# Mutational analysis of a nanobody designed against a Pseudomonadota thioesterase domain-containing protein

Target, a thioesterase domain-containing protein from Pseudomonadota: MFFSDDIKDVAPYNFVLARFEIDFFSSLSFPGTVRAGVGVLRVGKTSLLLKQALFNPARCVAEAYSTIVATDPATGRPRELGDALRMQFRRWLLGPERPQID

Starting nanobody, numbered sequentially along the chain: EVQLVESGGGLVQPGGSLRLSCAASGFTISNYAMAWFRQAPGKEREFVAESSRLGRAYYGASVVGRFTMSRDDSKNTVYLQMNSLRAEDTAVYYCAAIDVGRSIFIYDYWGQGTLVTVSS

Computed backbone of the complex, before any changes:
Amino acid sequence: MFFSDDIKDVAPYNFVLARFEIDFFSSLSFPGTVRAGVGVLRVGKTSLLLKQALFNPARCVAEAYSTIVATDPATGRPRELGDALRMQFRRWLLGPERPQID
Amino acid sequence: EVQLVESGGGLVQPGGSLRLSCAASGFTISNYAMAWFRQAPGKEREFVAESSRLGRAYYGASVVGRFTMSRDDSKNTVYLQMNSLRAEDTAVYYCAAIDVGRSIFIYDYWGQGTLVTVSS
């Protein structure tokens, strides 16, 4: 009798893109090089609001906002973010800076 | 010289409304994402709202459905309409700007803030 053990630890979350809004300010060509930036704007109960951008060497060419929902891998239903995971996402919060001095 | 100047704060009763304004000078907001943050006594500064360069608005979880952000690029001004105010909305409200042509992660400019007090 043979046993195969391909079982991996099940991640406690799947993340699903629920909404994606993007504006392009310049066209992109292939082949080409772009950089992507991403930050967290809001950590909700079961969701994240991300802010994203694409840059060519000269400037930002696209600005985007994404809503990502955490789901239970077994049921597919929204799942509340645990405190540890919330703290990890809060490290990427786009945060306030000091008020500018004249 | 760059300035962001908030106005419209004041004392209001629970359930009331206020409209905040933020006038920018020294730059044009058309190339910036504009945002509102707030800070209540004893708390960390909290995201309230952001308007993308093209006017899409995004809200913090505690204010969605009650606050509406808008921008008027011709007047170089952004607004925050605050309805159904609660005691928890008491804070100093700050306007901020990000030059999205440089970065999406650093708010380059901040105002001095305007106080909103929600109390009976």

All structures and binding outcomes below are computational predictions, and none was measured.

## 1. Ile106Val

Ile106Val, in CDR3, left predicted binding essentially unchanged. Neither side chain made steady contact with the target, so removing a methyl group probably mattered little. The starting sequence remained the working design.

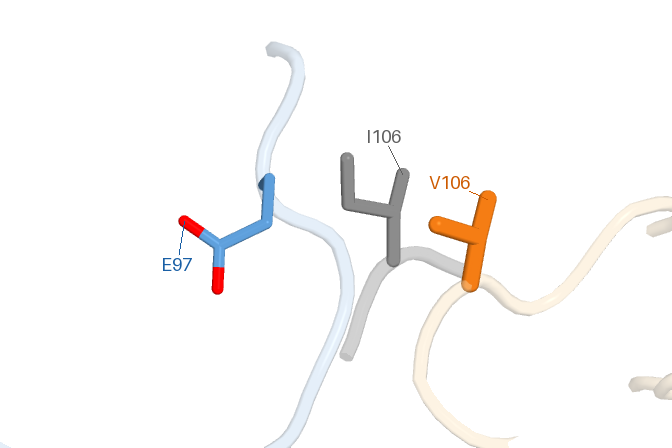
Ile106Val near target Glu97, with the old side chain in gray, the new one in orange and target residues in blue. Here and below, any dashes link polar atoms that lie close in one sampled model; only those that persist from model to model count as bonds in the text.

## 2. Tyr58Glu

The CDR2 mutation Tyr58Glu gave a far poorer predicted binder and was discarded. Tyr58 had hydrogen-bonded to target Glu21 and packed against Glu21, Leu49 and Tyr65. The variant could not be placed reliably, plausibly because glutamate removed the ring and brought negative charge toward Glu21.

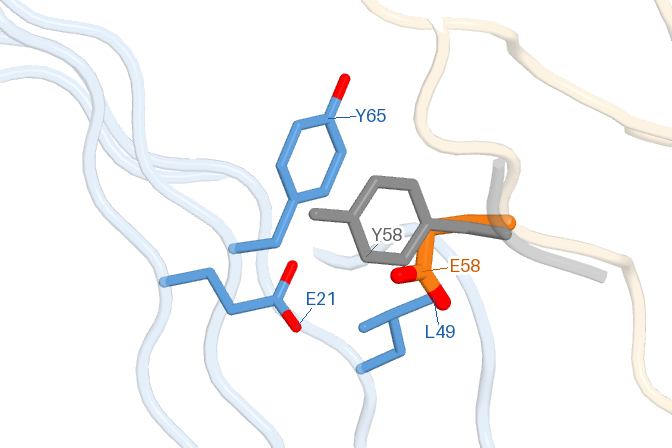
Tyr58Glu with target Glu21, Leu49 and Tyr65.

## 3. Glu50Leu and Arg53Gln

Combining Glu50Leu and Arg53Gln in CDR2 was predicted to weaken binding severely. Glu50 had formed a salt bridge with target Lys51 and a hydrogen bond with Tyr65, while Arg53 lay against target Phe25. No dependable binding geometry emerged. Leucine cannot supply glutamate's polar interactions, but either mutation could have been responsible, and neither was kept.

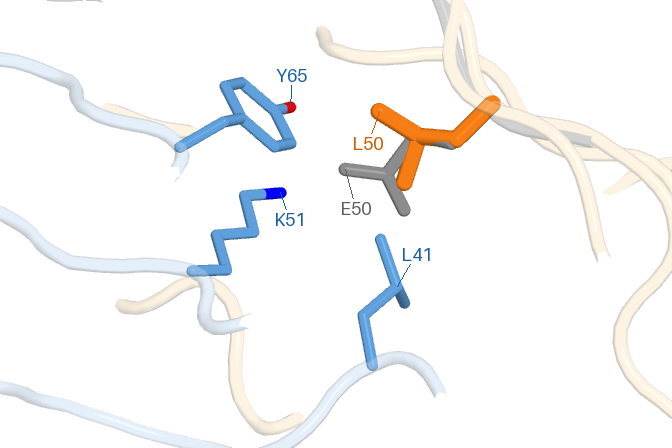
Glu50Leu overlaid on the working design's pose, with target Leu41, Lys51 and Tyr65.

## 4. Phe105Trp

With Phe105Trp in CDR3, the variant ranked about level with the working design and was not adopted. Phenylalanine had covered target Gly37, Val38, Gly39 and Leu94. The larger indole kept Leu94 but moved onto Lys51, Gln52, Ala53 and Phe55, apparently trading one surface for a comparable one.

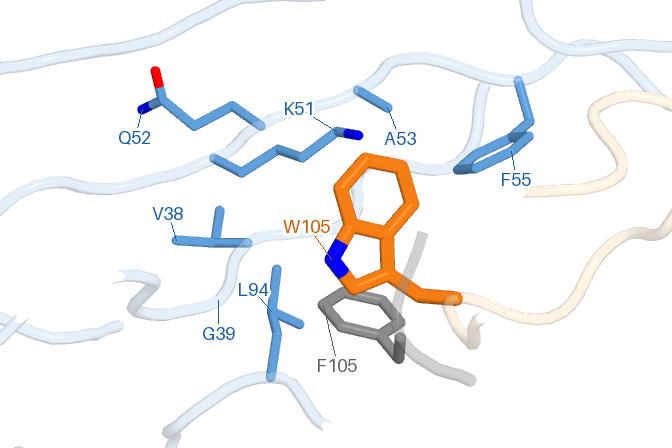
Phe105Trp with target Val38, Gly39, Lys51, Gln52, Ala53, Phe55 and Leu94.

## 5. Tyr58Phe and Tyr107Trp

Tyr58Phe in CDR2, together with Tyr107Trp in CDR3, ranked much lower and was rejected. The first mutation removed the hydroxyl available to bond with target Glu21, and the second enlarged a ring resting on the target's Leu94–Gly95 loop. The nanobody's placement became uncertain, and the two effects could not be separated.

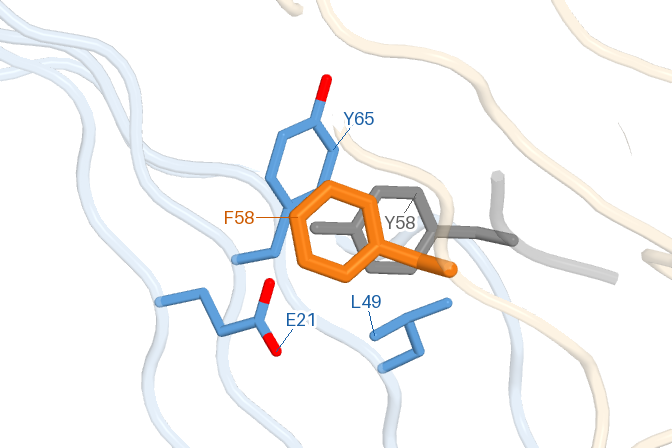
Tyr58Phe with target Glu21, Leu49 and Tyr65.

## 6. Phe105Leu

The modelled interface improved with the CDR3 mutation Phe105Leu. Leucine retained target Gly37 and Val38, released Gly39 and Leu94, and reached Lys51, Gln52 and Ala53. Nanobody Phe37 now met target Leu94, and nanobody Ile98 met target Lys51. A branched aliphatic chain may have fitted these strands better than either aromatic ring. This variant became the working design.

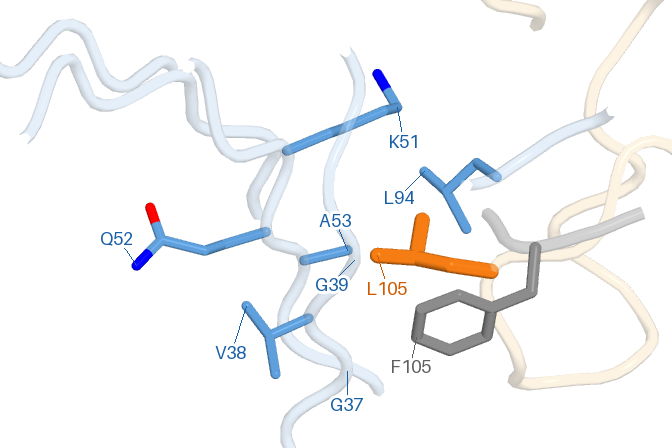
Phe105Leu with target Gly37, Val38, Gly39, Lys51, Gln52, Ala53 and Leu94.

## 7. Tyr107Lys

Tyr107Lys, in CDR3, was predicted to destabilize the complex greatly and was dropped. The variant had no well-defined position on the target. Tyrosine had offered a flat face to target Leu94 and Gly95, and a flexible, charged chain probably suited that nonpolar patch poorly.

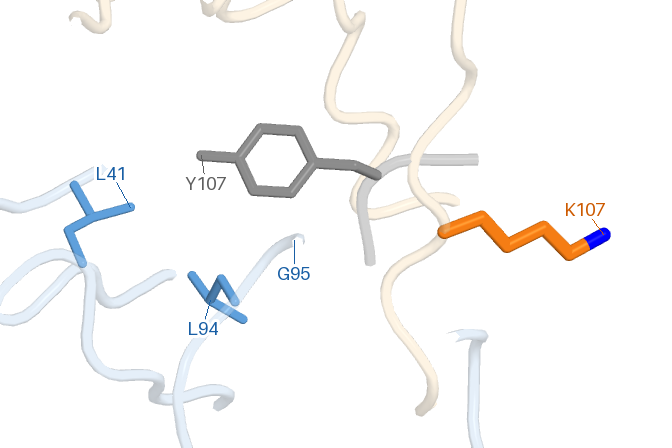
Tyr107Lys overlaid on the working design's pose, with target Leu41, Leu94 and Gly95.

## 8. Leu105Phe and Ile106Glu

The CDR3 pair Leu105Phe and Ile106Glu was a poorer predicted binder and was not retained. The restored ring touched target Gly37, Val38 and Leu94, but the new contacts of nanobody Phe37 and Ile98 disappeared. Glu106 found no steady partner. The result agreed with a preference for Leu105, although the added charge may also have contributed.

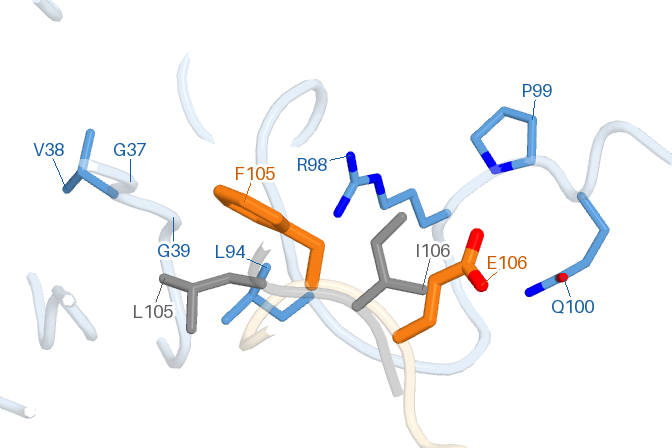
Leu105Phe and Ile106Glu with target Gly37, Val38, Gly39, Leu94, Arg98, Pro99 and Gln100.

## 9. Val100Ile and Ile106Val

Val100Ile and Ile106Val, both in CDR3, made no appreciable difference to the ranking. Ile100 kept valine's contact with target Cys60 and extended to Phe25, while Val106 stayed clear of the target. Nanobody Phe37 lost target Leu94, possibly offsetting the added packing. The working design was unchanged.

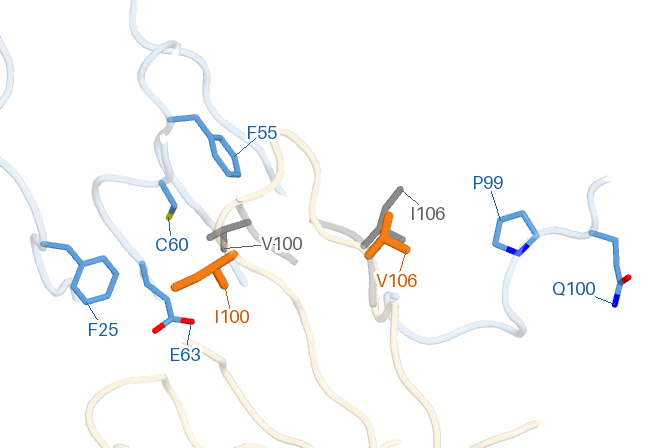
Val100Ile and Ile106Val with target Phe25, Phe55, Cys60, Glu63, Pro99 and Gln100.

## 10. Val100Pro and Ile106Val

Pairing Val100Pro with Ile106Val in CDR3 was predicted to strengthen binding. Where Val100 had packed against target Cys60, Pro100 formed a main-chain hydrogen bond with it, and nanobody Leu105 gained target Leu94. Val106 again had no steady contact. Since the preceding variant differed only at position 100, proline was the likely cause, perhaps by restraining the loop. Both mutations were carried forward.

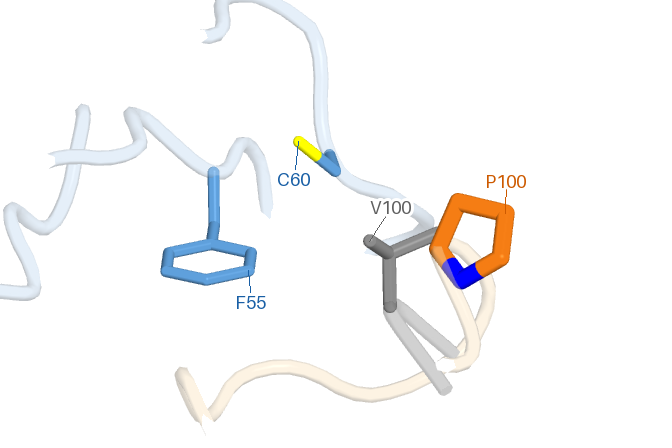
Val100Pro with target Phe55 and Cys60.

## 11. Tyr58Phe and Arg102Leu

The variant carrying Tyr58Phe in CDR2 and Arg102Leu in CDR3 ranked lower and was set aside. Phe58 preserved the packing against target Glu21, Leu49 and Tyr65 but lacked the hydrogen bond to Glu21. Nanobody Arg56 also switched its salt bridge from target Asp23 to Glu21. Position 102 only grazed the target before and after, making the missing hydroxyl the likelier, though unproven, explanation.

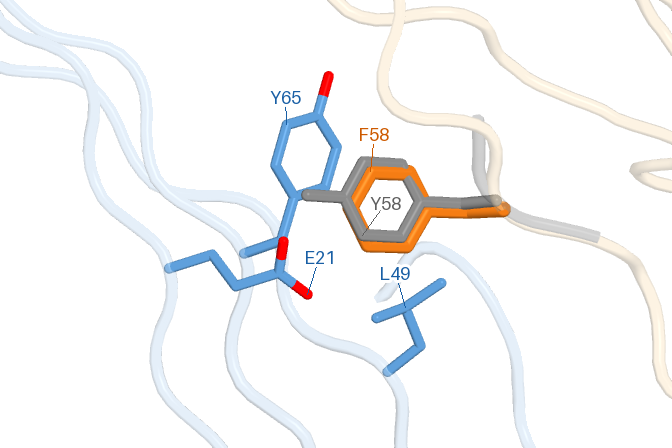
Tyr58Phe with target Glu21, Leu49 and Tyr65.

## 12. Leu54Arg and Leu105Phe

With Leu54Arg in CDR2 and Leu105Phe in CDR3, the modelled interface deteriorated, so neither was kept. Arg54 stayed against target Asp23 but gave up leucine's nonpolar contact with Phe25. Phe105 touched more of the target than leucine had, yet nanobody Ile98 lost target Lys51, and nanobody Pro100 lost its bond to target Cys60. Broader contact did not ensure a better fit, although neither mutation's share was isolated.

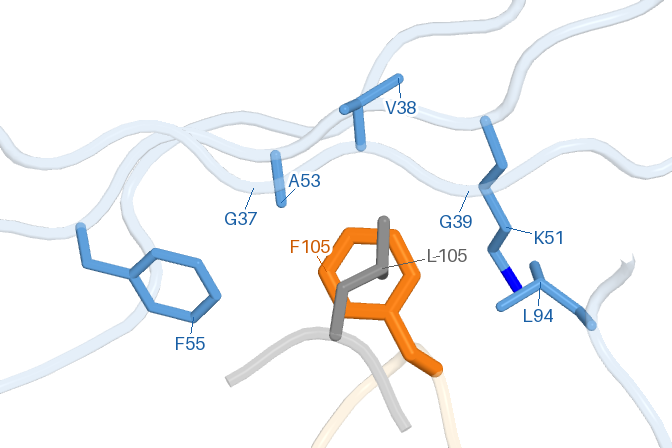
Leu105Phe with target Gly37, Val38, Gly39, Lys51, Ala53, Phe55 and Leu94.

## 13. Arg53Lys and Arg102Lys

Predicted binding held steady after Arg53Lys in CDR2 and Arg102Lys in CDR3, and the working design stood. Both mutations conserved charge. Lys53 reproduced arginine's packing against target Phe25 and its backbone hydrogen bond to Glu63, while Lys102 remained peripheral. Nanobody Pro100 lost its bond to target Cys60, suggesting that this bond was not essential.

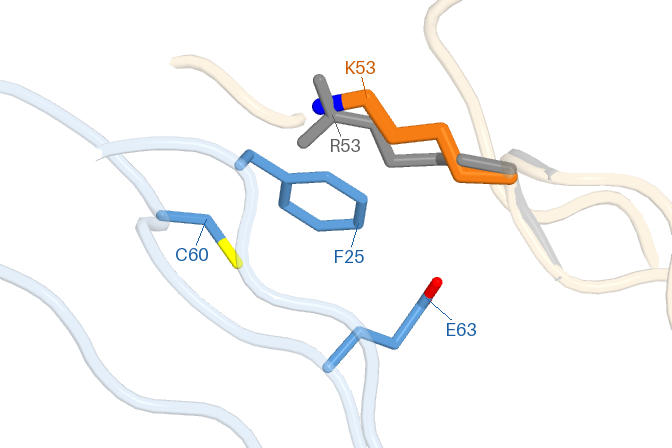
Arg53Lys with target Phe25, Cys60 and Glu63.

## 14. Tyr58Ile

Tyr58Ile, in CDR2, was predicted to weaken binding and was rejected. Isoleucine still met target Leu49 and Tyr65 but lost both the packing and the hydrogen bond with Glu21. Neighbouring nanobody Tyr59 also lost its backbone bond to target Arg42. Hydrophobicity alone appeared insufficient at this position.

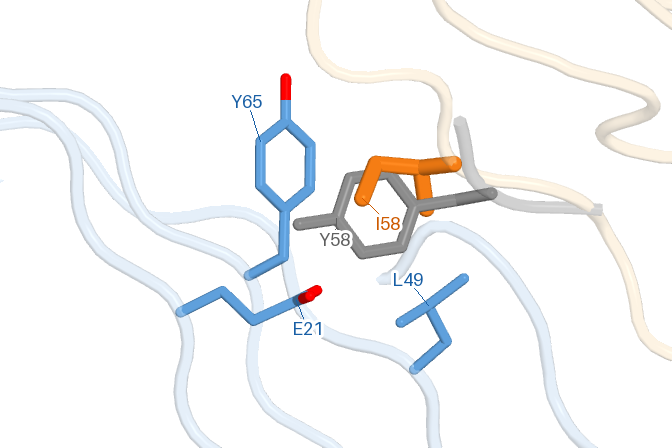
Tyr58Ile with target Glu21, Leu49 and Tyr65.

## 15. Tyr59Phe and Tyr107Arg

A poorer predicted binder resulted from Tyr59Phe in CDR2 plus Tyr107Arg in CDR3, and it was discarded. Phe59 maintained the backbone hydrogen bond to target Arg42, which needs no hydroxyl. Arg107 only brushed target Leu41 and Leu94, where tyrosine had packed, and the nanobody shifted. Together with the lysine variant, this pointed to position 107 as the probable cause.

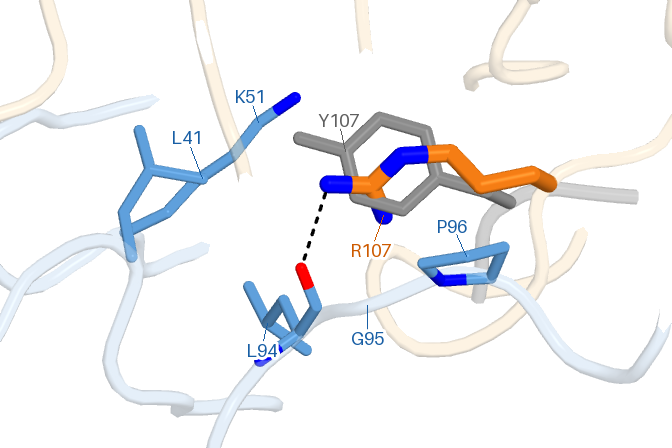
Tyr107Arg with target Leu41, Lys51, Leu94, Gly95 and Pro96.

## 16. Ile98Met

The CDR3 mutation Ile98Met ranked higher and was adopted. Methionine packed against target Lys51 as isoleucine had, and nanobody Tyr107 lost target Leu41. These contacts did not explain the gain, although an unbranched chain might settle more easily beside the lysine.

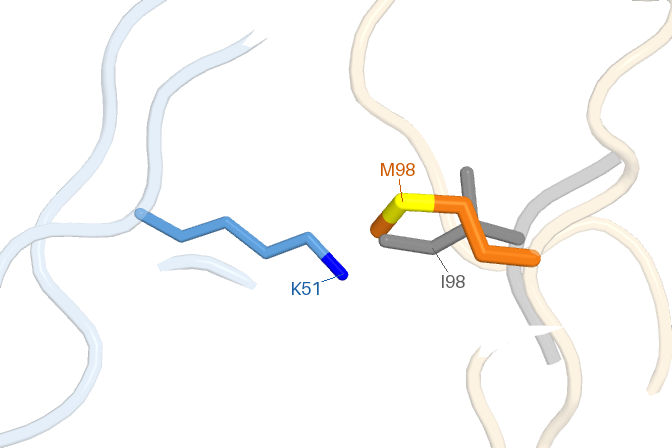
Ile98Met with target Lys51.

## The final design and the target's preferences

The best design carried Ile98Met, Val100Pro, Phe105Leu and Ile106Val. It was a far better predicted binder than the starting nanobody, with moderate confidence in its modelled interface.

Final sequence: EVQLVESGGGLVQPGGSLRLSCAASGFTISNYAMAWFRQAPGKEREFVAESSRLGRAYYGASVVGRFTMSRDDSKNTVYLQMNSLRAEDTAVYYCAAMDPGRSILVYDYWGQGTLVTVSS

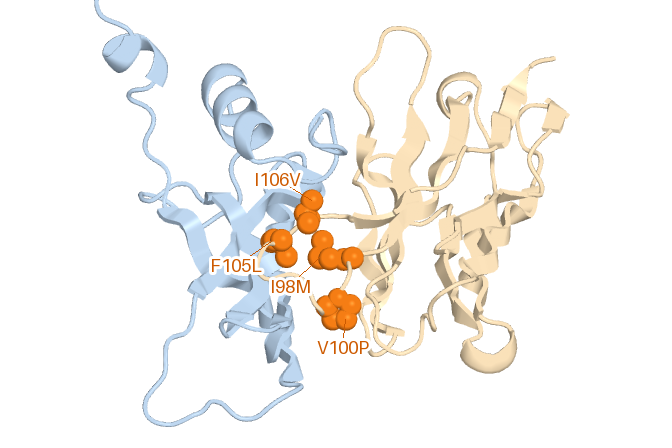
The final complex, with the target in pale blue, the nanobody in pale orange and side chains that differ from the start as orange spheres.

The predictions favored preserving CDR2, especially Tyr58, whose ring packed against target Leu49 and Tyr65 and whose hydroxyl could bond to Glu21. They also supported keeping nanobody Glu50 opposite target Lys51 and nanobody Leu54 against target Phe25, although these were changed only in pairs. Position 53 accepted arginine or lysine.

In CDR3, they favored methionine at 98 beside target Lys51, proline at 100 beside Cys60, leucine at 105 against Val38, Lys51 and Leu94, and tyrosine at 107 on Leu94 and Gly95. Peripheral positions 102 and 106 tolerated conservative changes. The predictions argued against replacing Tyr58, particularly with glutamate, placing positive charge at 107, or returning to an aromatic ring at 105.